Scientist: The target is a bacterial Pleckstrin homology domain-containing protein from Micrococcales: MTQVSYGPEGVDIRFPGWEATMAGRGFLRVPISALLSARVEPGWTSEILGMRSGLVVSGYRKLGTFTHPSGVRRLVSMKRGVPLLRLSTVRGETGFDEILLSTDDAHRIAQAIHRSAAR

The starting nanobody, numbered sequentially along its chain, is: QVQLVESGGGLAQAGGSLRLSCAASGRTSSIFMMAWFRQPPGKEREFVAAGIVSTGTTYYADSVKGRFTISRDNAKNTVYLQMNSLKPEDTAVYYCAAMVRLAPGSRAYEAYWGQGTQVTVSS

Co-folded model of the target and the binder:
Amino acid sequence: MTQVSYGPEGVDIRFPGWEATMAGRGFLRVPISALLSARVEPGWTSEILGMRSGLVVSGYRKLGTFTHPSGVRRLVSMKRGVPLLRLSTVRGETGFDEILLSTDDAHRIAQAIHRSAAR
Amino acid sequence: QVQLVESGGGLAQAGGSLRLSCAASGRTSSIFMMAWFRQPPGKEREFVAAGIVSTGTTYYADSVKGRFTISRDNAKNTVYLQMNSLKPEDTAVYYCAAMVRLAPGSRAYEAYWGQGTQVTVSS
């Protein structure tokens, strides 16, 4: 399962084993400076994310890079029934406009990000 | 466009062994990866093992490493799961999956599933 953690250097995203093959990478760090916003959504989105490089299992899993016709580029590791962490990021620093991650820690991570952004 | 048929499930004692088989038919030349998933009672479907067809590279869930072995018969488009040192926690419906390219040369994949085979491990 994709592993997501938040710490002093930002959000670390690790794609273990076969997931790395589908995601096109084993690891991505989103530095604090590239984190524009974070929010949590209930487990699954039916939103049209774009053309994929990676895997879709209908109604269950989306894993890979999605490029929308509008130009929005997303990194996605989503699993039905697991809370969805949605990050907006600086495309020039991460390669993505948004990063969508199913993790049981979604609420804790979003809250931690919001606390460190407080004035 | 790909059909998958699992076999070899059944009842085993803790510490025992079972061998699952999954035969693929249809557009098998488009299969990138064959995998096993399982669904324990009252739990979500979870990854068990996978193999990339062209390279033979294999992946295992931590819970099965050292006990389960995925292998493939290239001539038969059949993947196997050798399950040794079985535990009651391995009780699940085991599903074969094929991750299939949408078009030649594509990196867009779609999964096809078998109907599953029950494995029950009693103490």

Colleague: All structures and binding effects here are computed rather than measured.

Scientist: What do F32Y in the nanobody's CDR1 and Y109F in CDR3 do?

Colleague: Together they are predicted to improve binding. F109 keeps the tyrosine's packing against target M22, G54 and L55 and its backbone hydrogen bonds, so the hydroxyl seems dispensable. Y32 keeps target M22 but loses T21. Elsewhere, binder E44 gains a salt bridge to target K79, while binder Y59 loses its hydrogen bond to T21. Neither substitution can take sole credit, and both carry forward.

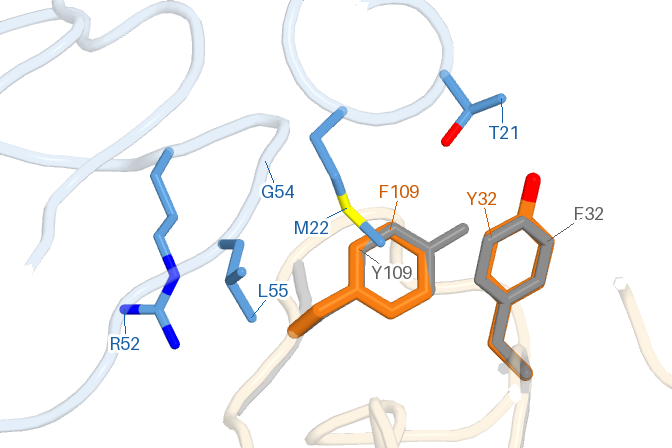
Y109F and F32Y are shown with target T21, M22, R52, G54 and L55, with old side chains gray, new ones orange and target residues blue. These views use one predicted model apiece and draw its polar contacts as dashes; the description keeps to bonds found in a majority of the models.

Scientist: And Y32V with Y59G in CDR2?

Colleague: That mutant is predicted to be severely damaging, with no reliable bound structure. Y32 lies against target M22, and Y59 against G17, W18 and T21. Removing both rings probably strips away too much of the surface covering this helix.

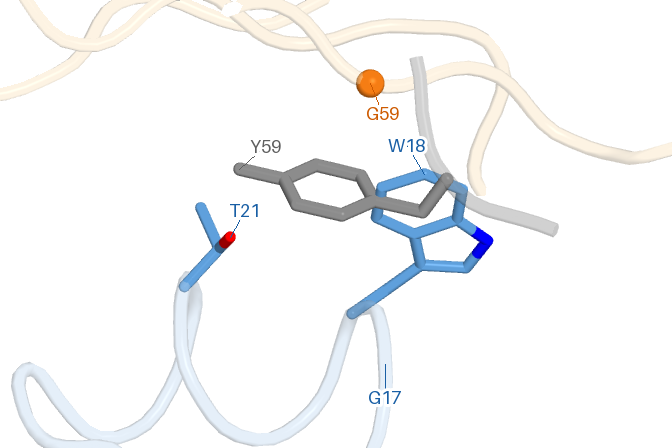
Y59G is shown with target G17, W18 and T21.

Scientist: What about I52L in CDR2 with R107L in CDR3?

Colleague: They are predicted to impair binding greatly, leaving the docking uncertain. Binder I52 only grazes target T21, whereas R107 hydrogen-bonds to the T21 backbone and rests against S53. Leucine's side chain cannot donate that bond, which may explain the loss.

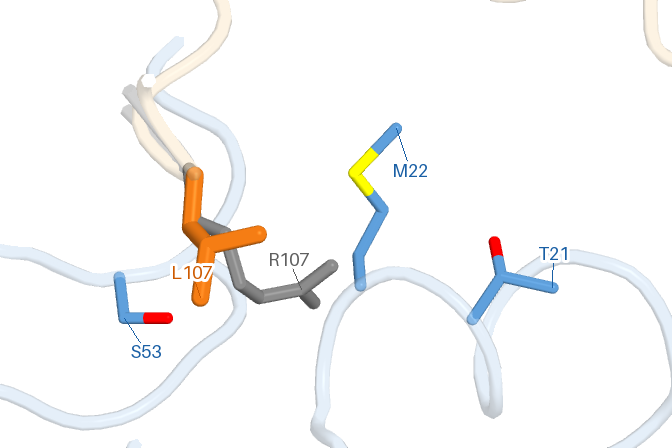
R107L is shown with target T21, M22 and S53.

Scientist: Suppose R107Y comes with A111I, also in CDR3?

Colleague: The pair is predicted to be damaging. Y107 keeps the backbone pairing with target G54 but loses the contacts with T21 and S53. I111 still touches target V57, yet its backbone bond to V56 disappears. Either loss could loosen the loop's hold on this strand.

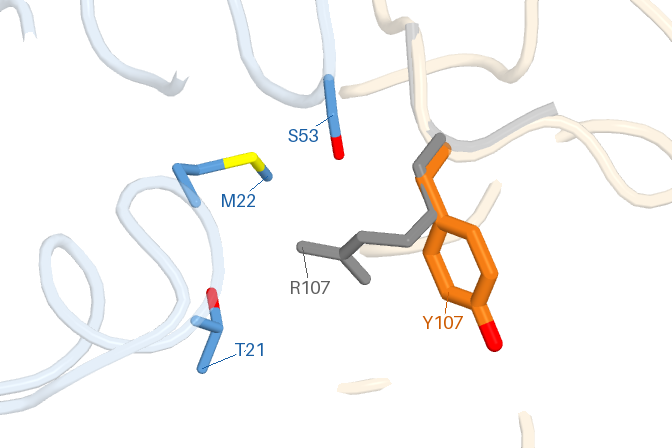
R107Y is shown with target T21, M22 and S53.

Scientist: How do R107T and A111F fare at those positions?

Colleague: They are predicted to impair binding heavily, and no convincing complex emerges. Threonine is probably too short to reach the target T21 backbone as arginine does, and phenylalanine may crowd the spot where alanine meets V57.

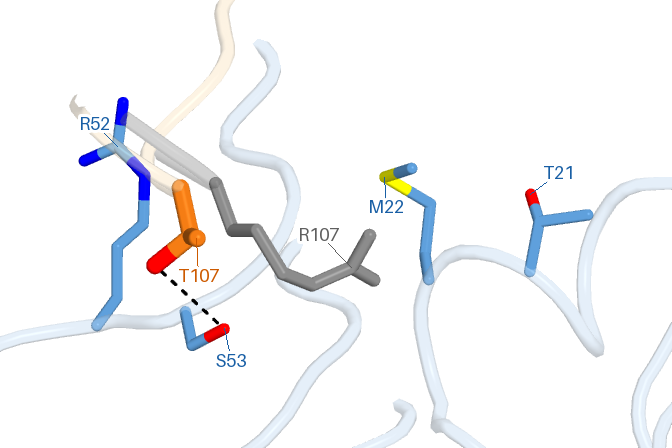
R107T is shown with target T21, M22, R52 and S53.

Scientist: What happens with Y32W and Y59T?

Colleague: This mutant is predicted to be very damaging, without a dependable binding mode. Tryptophan may be too bulky beside target M22, or threonine too small to replace the ring against G17 and W18.

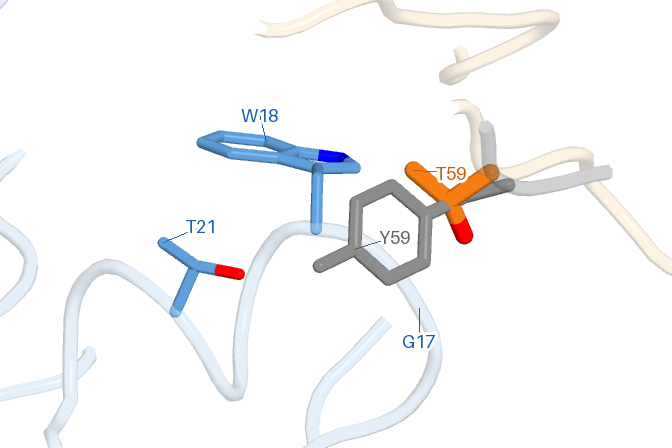
Y59T is shown with target G17, W18 and T21.

Scientist: And A108Q with E110G in CDR3?

Colleague: These are predicted to be advantageous. Q108 lies against target R52 as alanine does, and G110, like glutamate, only brushes R52, L55 and V56, so their own contacts explain little. Binder R107, however, gains a hydrogen bond to the target M22 backbone, perhaps because glycine lets the loop settle differently. Both join the best design so far.

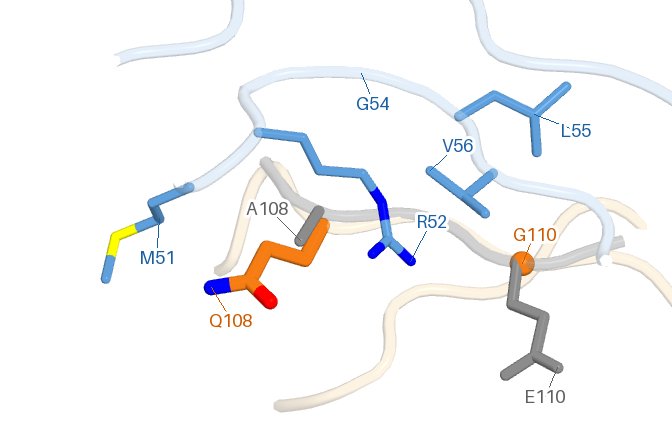
A108Q and E110G are shown with target M51, R52, G54, L55 and V56.

Scientist: What does Y32H do alongside R107K?

Colleague: Together they are predicted to impair binding sharply. H32 only skims target T21 and M22. K107 keeps the packing on S53 and the backbone pairing with G54, but loses arginine's hydrogen bonds to T21, M22 and S53. That suggests positive charge alone cannot replace arginine's branched set of donors.

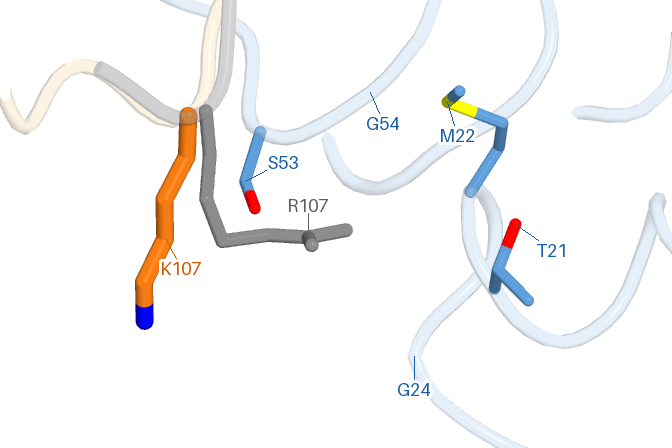
R107K is shown with target T21, M22, G24, S53 and G54.

Scientist: How about Y32N and Y59F?

Colleague: They are predicted to be tolerated, with little overall change, so the best design so far stands. N32 makes only faint contact with target T21 and M22. F59 keeps G17 and W18 but loses T21, which binder M33 now touches. By inference, the ring at 59 matters more than its hydroxyl, and close packing at 32 is optional, pointing toward R107K in the previous mutant.

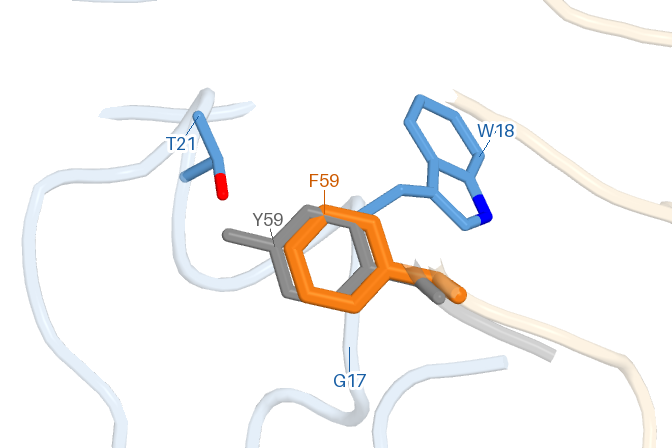
Y59F is shown with target G17, W18 and T21.

Scientist: What of A50V in CDR2 with M99L in CDR3?

Colleague: The combination is predicted to be highly damaging, and the nanobody finds no clear placement. A50 has no steady contact with the target, while M99 nestles against target W18 and M22. Branched leucine may fit there less well than flexible methionine, though valine could also disturb the nanobody's own packing.

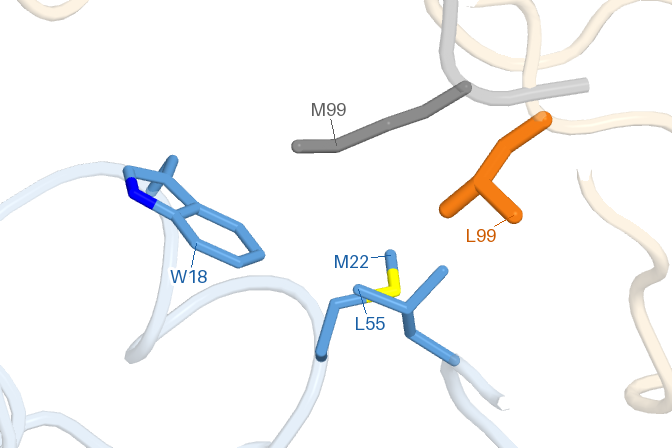
M99L is shown with target W18, M22 and L55.

Scientist: And if M99L is paired with R101P in the same loop?

Colleague: That too is predicted to impair binding severely, with no trustworthy complex. R101 makes no lasting target contact, so the shared loss of methionine against target W18 and M22 is the likelier cause. Still, proline could distort CDR3, and M99L never appears alone.

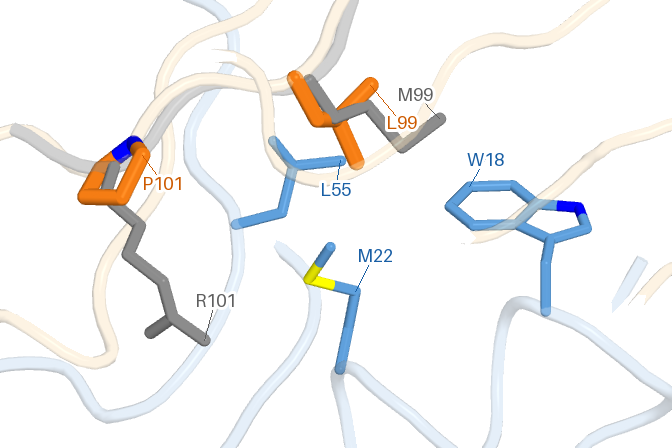
M99L and R101P, laid onto the earlier design's pose, are shown with target W18, M22 and L55.

Scientist: What follows from F109D and G110I?

Colleague: They are predicted to be strongly damaging, leaving the binding mode unresolved. Aspartate would put a charge where F109 meets nonpolar target M22 and L55. Isoleucine may also restrict the backbone beside the bonds that 109 makes to target R52, G54 and V56.

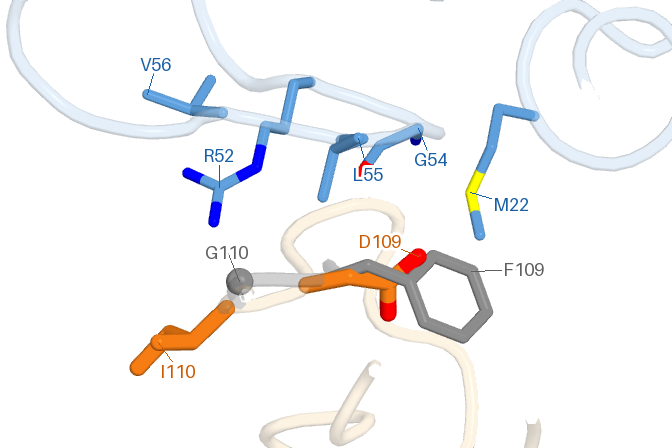
F109D and G110I, laid onto the earlier design's pose, are shown with target M22, R52, G54, L55 and V56.

Scientist: How does Y32F with F109V turn out?

Colleague: It is predicted to impair binding greatly, again without a credible complex. Y32F restores the starting residue beside target M22, so suspicion falls on valine, which is nonpolar but probably too short to span M22, G54 and L55.

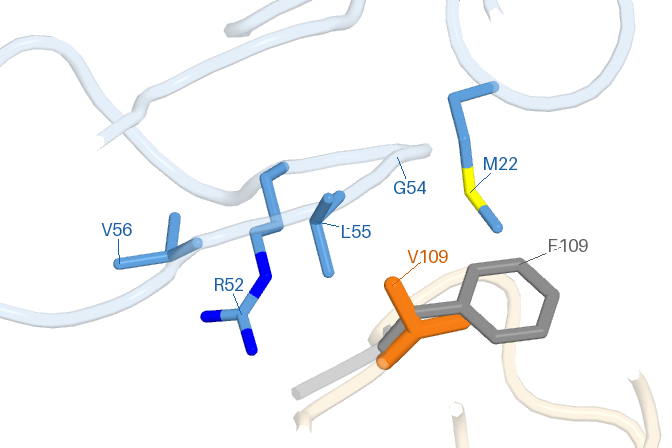
F109V, laid onto the earlier design's pose, is shown with target M22, R52, G54, L55 and V56.

Scientist: And Y32F with I52V?

Colleague: This mutant is predicted to improve binding and becomes the best design so far. F32 packs against target T21 as well as M22, while binder V52, like isoleucine, only grazes T21. Binder M33 also gains contact with T21, and Y59 recovers its hydrogen bond to it. A snugger fit around that threonine may be the reason, though the two substitutions' contributions cannot be separated.

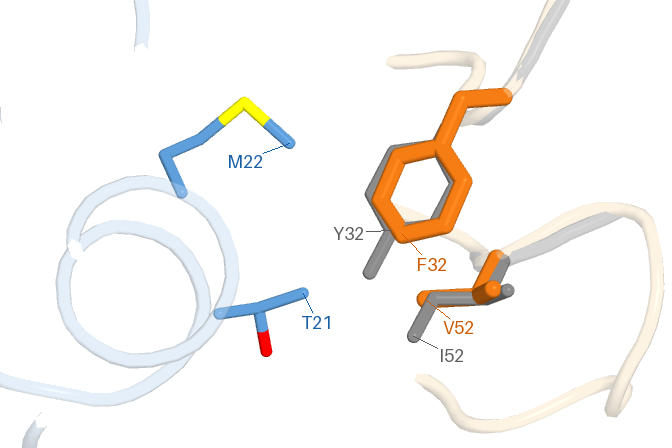
Y32F and I52V are shown with target T21 and M22.

Scientist: What about R107H and F109L?

Colleague: They are predicted to be very damaging, and no firm placement remains. Histidine probably cannot reproduce arginine's bonds to target T21, M22 and S53, and leucine lacks the flat face that F109 lays over M22, G54 and L55.

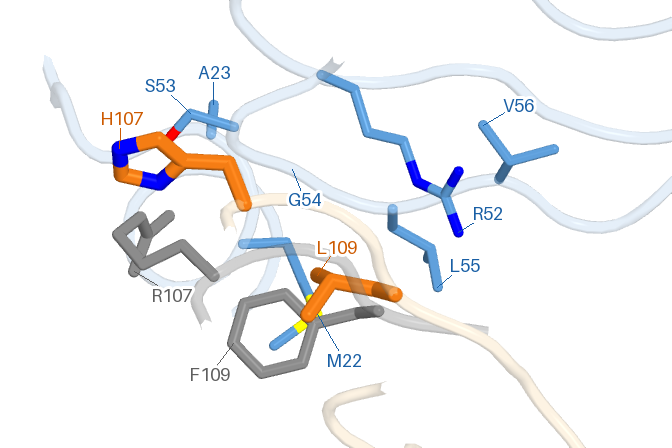
F109L and R107H, laid onto the earlier design's pose, are shown with target M22, A23, R52, S53, G54, L55 and V56.

Scientist: And Y59R with G110N?

Colleague: These are predicted to impair binding heavily, leaving the complex ill-defined. Arginine replaces the ring that covers target G17 and W18 and hydrogen-bonds to T21. G110 has only glancing contact with target R52, L55 and V56, so any harm from asparagine may come through the loop's shape.

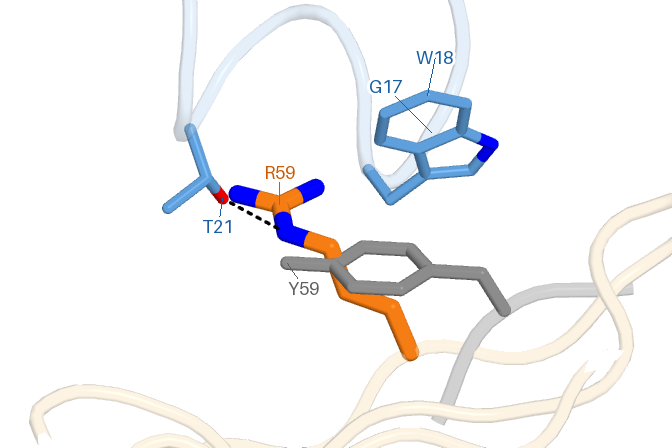
Y59R is shown with target G17, W18 and T21.

Scientist: Which design comes out best overall?

Colleague: It carries I52V, A108Q, Y109F and E110G, with position 32 back at phenylalanine. It is predicted, with a confidently modelled interface, to bind far better than the start: QVQLVESGGGLAQAGGSLRLSCAASGRTSSIFMMAWFRQPPGKEREFVAAGVVSTGTTYYADSVKGRFTISRDNAKNTVYLQMNSLKPEDTAVYYCAAMVRLAPGSRQFGAYWGQGTQVTVSS

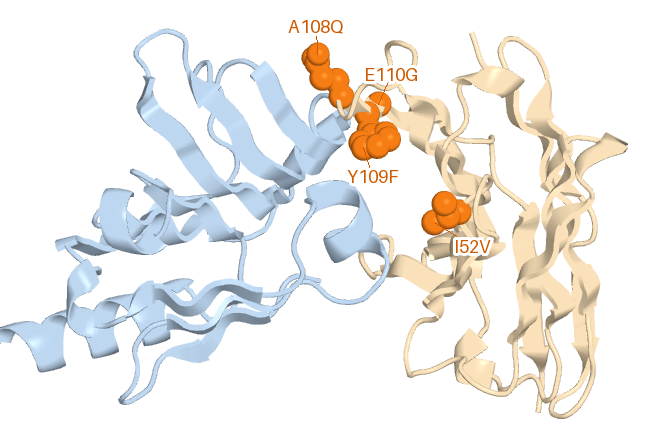
The whole final complex shows the target in pale blue and the binder in pale orange, with side chains that differ from the start as orange spheres.

Scientist: So what does this target want from a binder?

Colleague: The predictions favor nonpolar cover for the target's helix. Binder M33, F37, F47, Y59 and M99 surround target W18, while F32, M99 and F109 meet M22. They also favor CDR3 backbone pairing with the neighboring target strand at G54 and V56, with R107 linking helix and strand through hydrogen bonds to T21, M22 and S53.

Because substitutions come in pairs, single-position preferences remain inferences. They point to arginine at 107, aromatic rings at 59 and 109, methionine at 99 and small residues at 110 and 111, with more latitude at 32. The predictions disfavor replacing that arginine, even with lysine, swapping either ring for a smaller or charged side chain, and adding bulk at 110 or 111.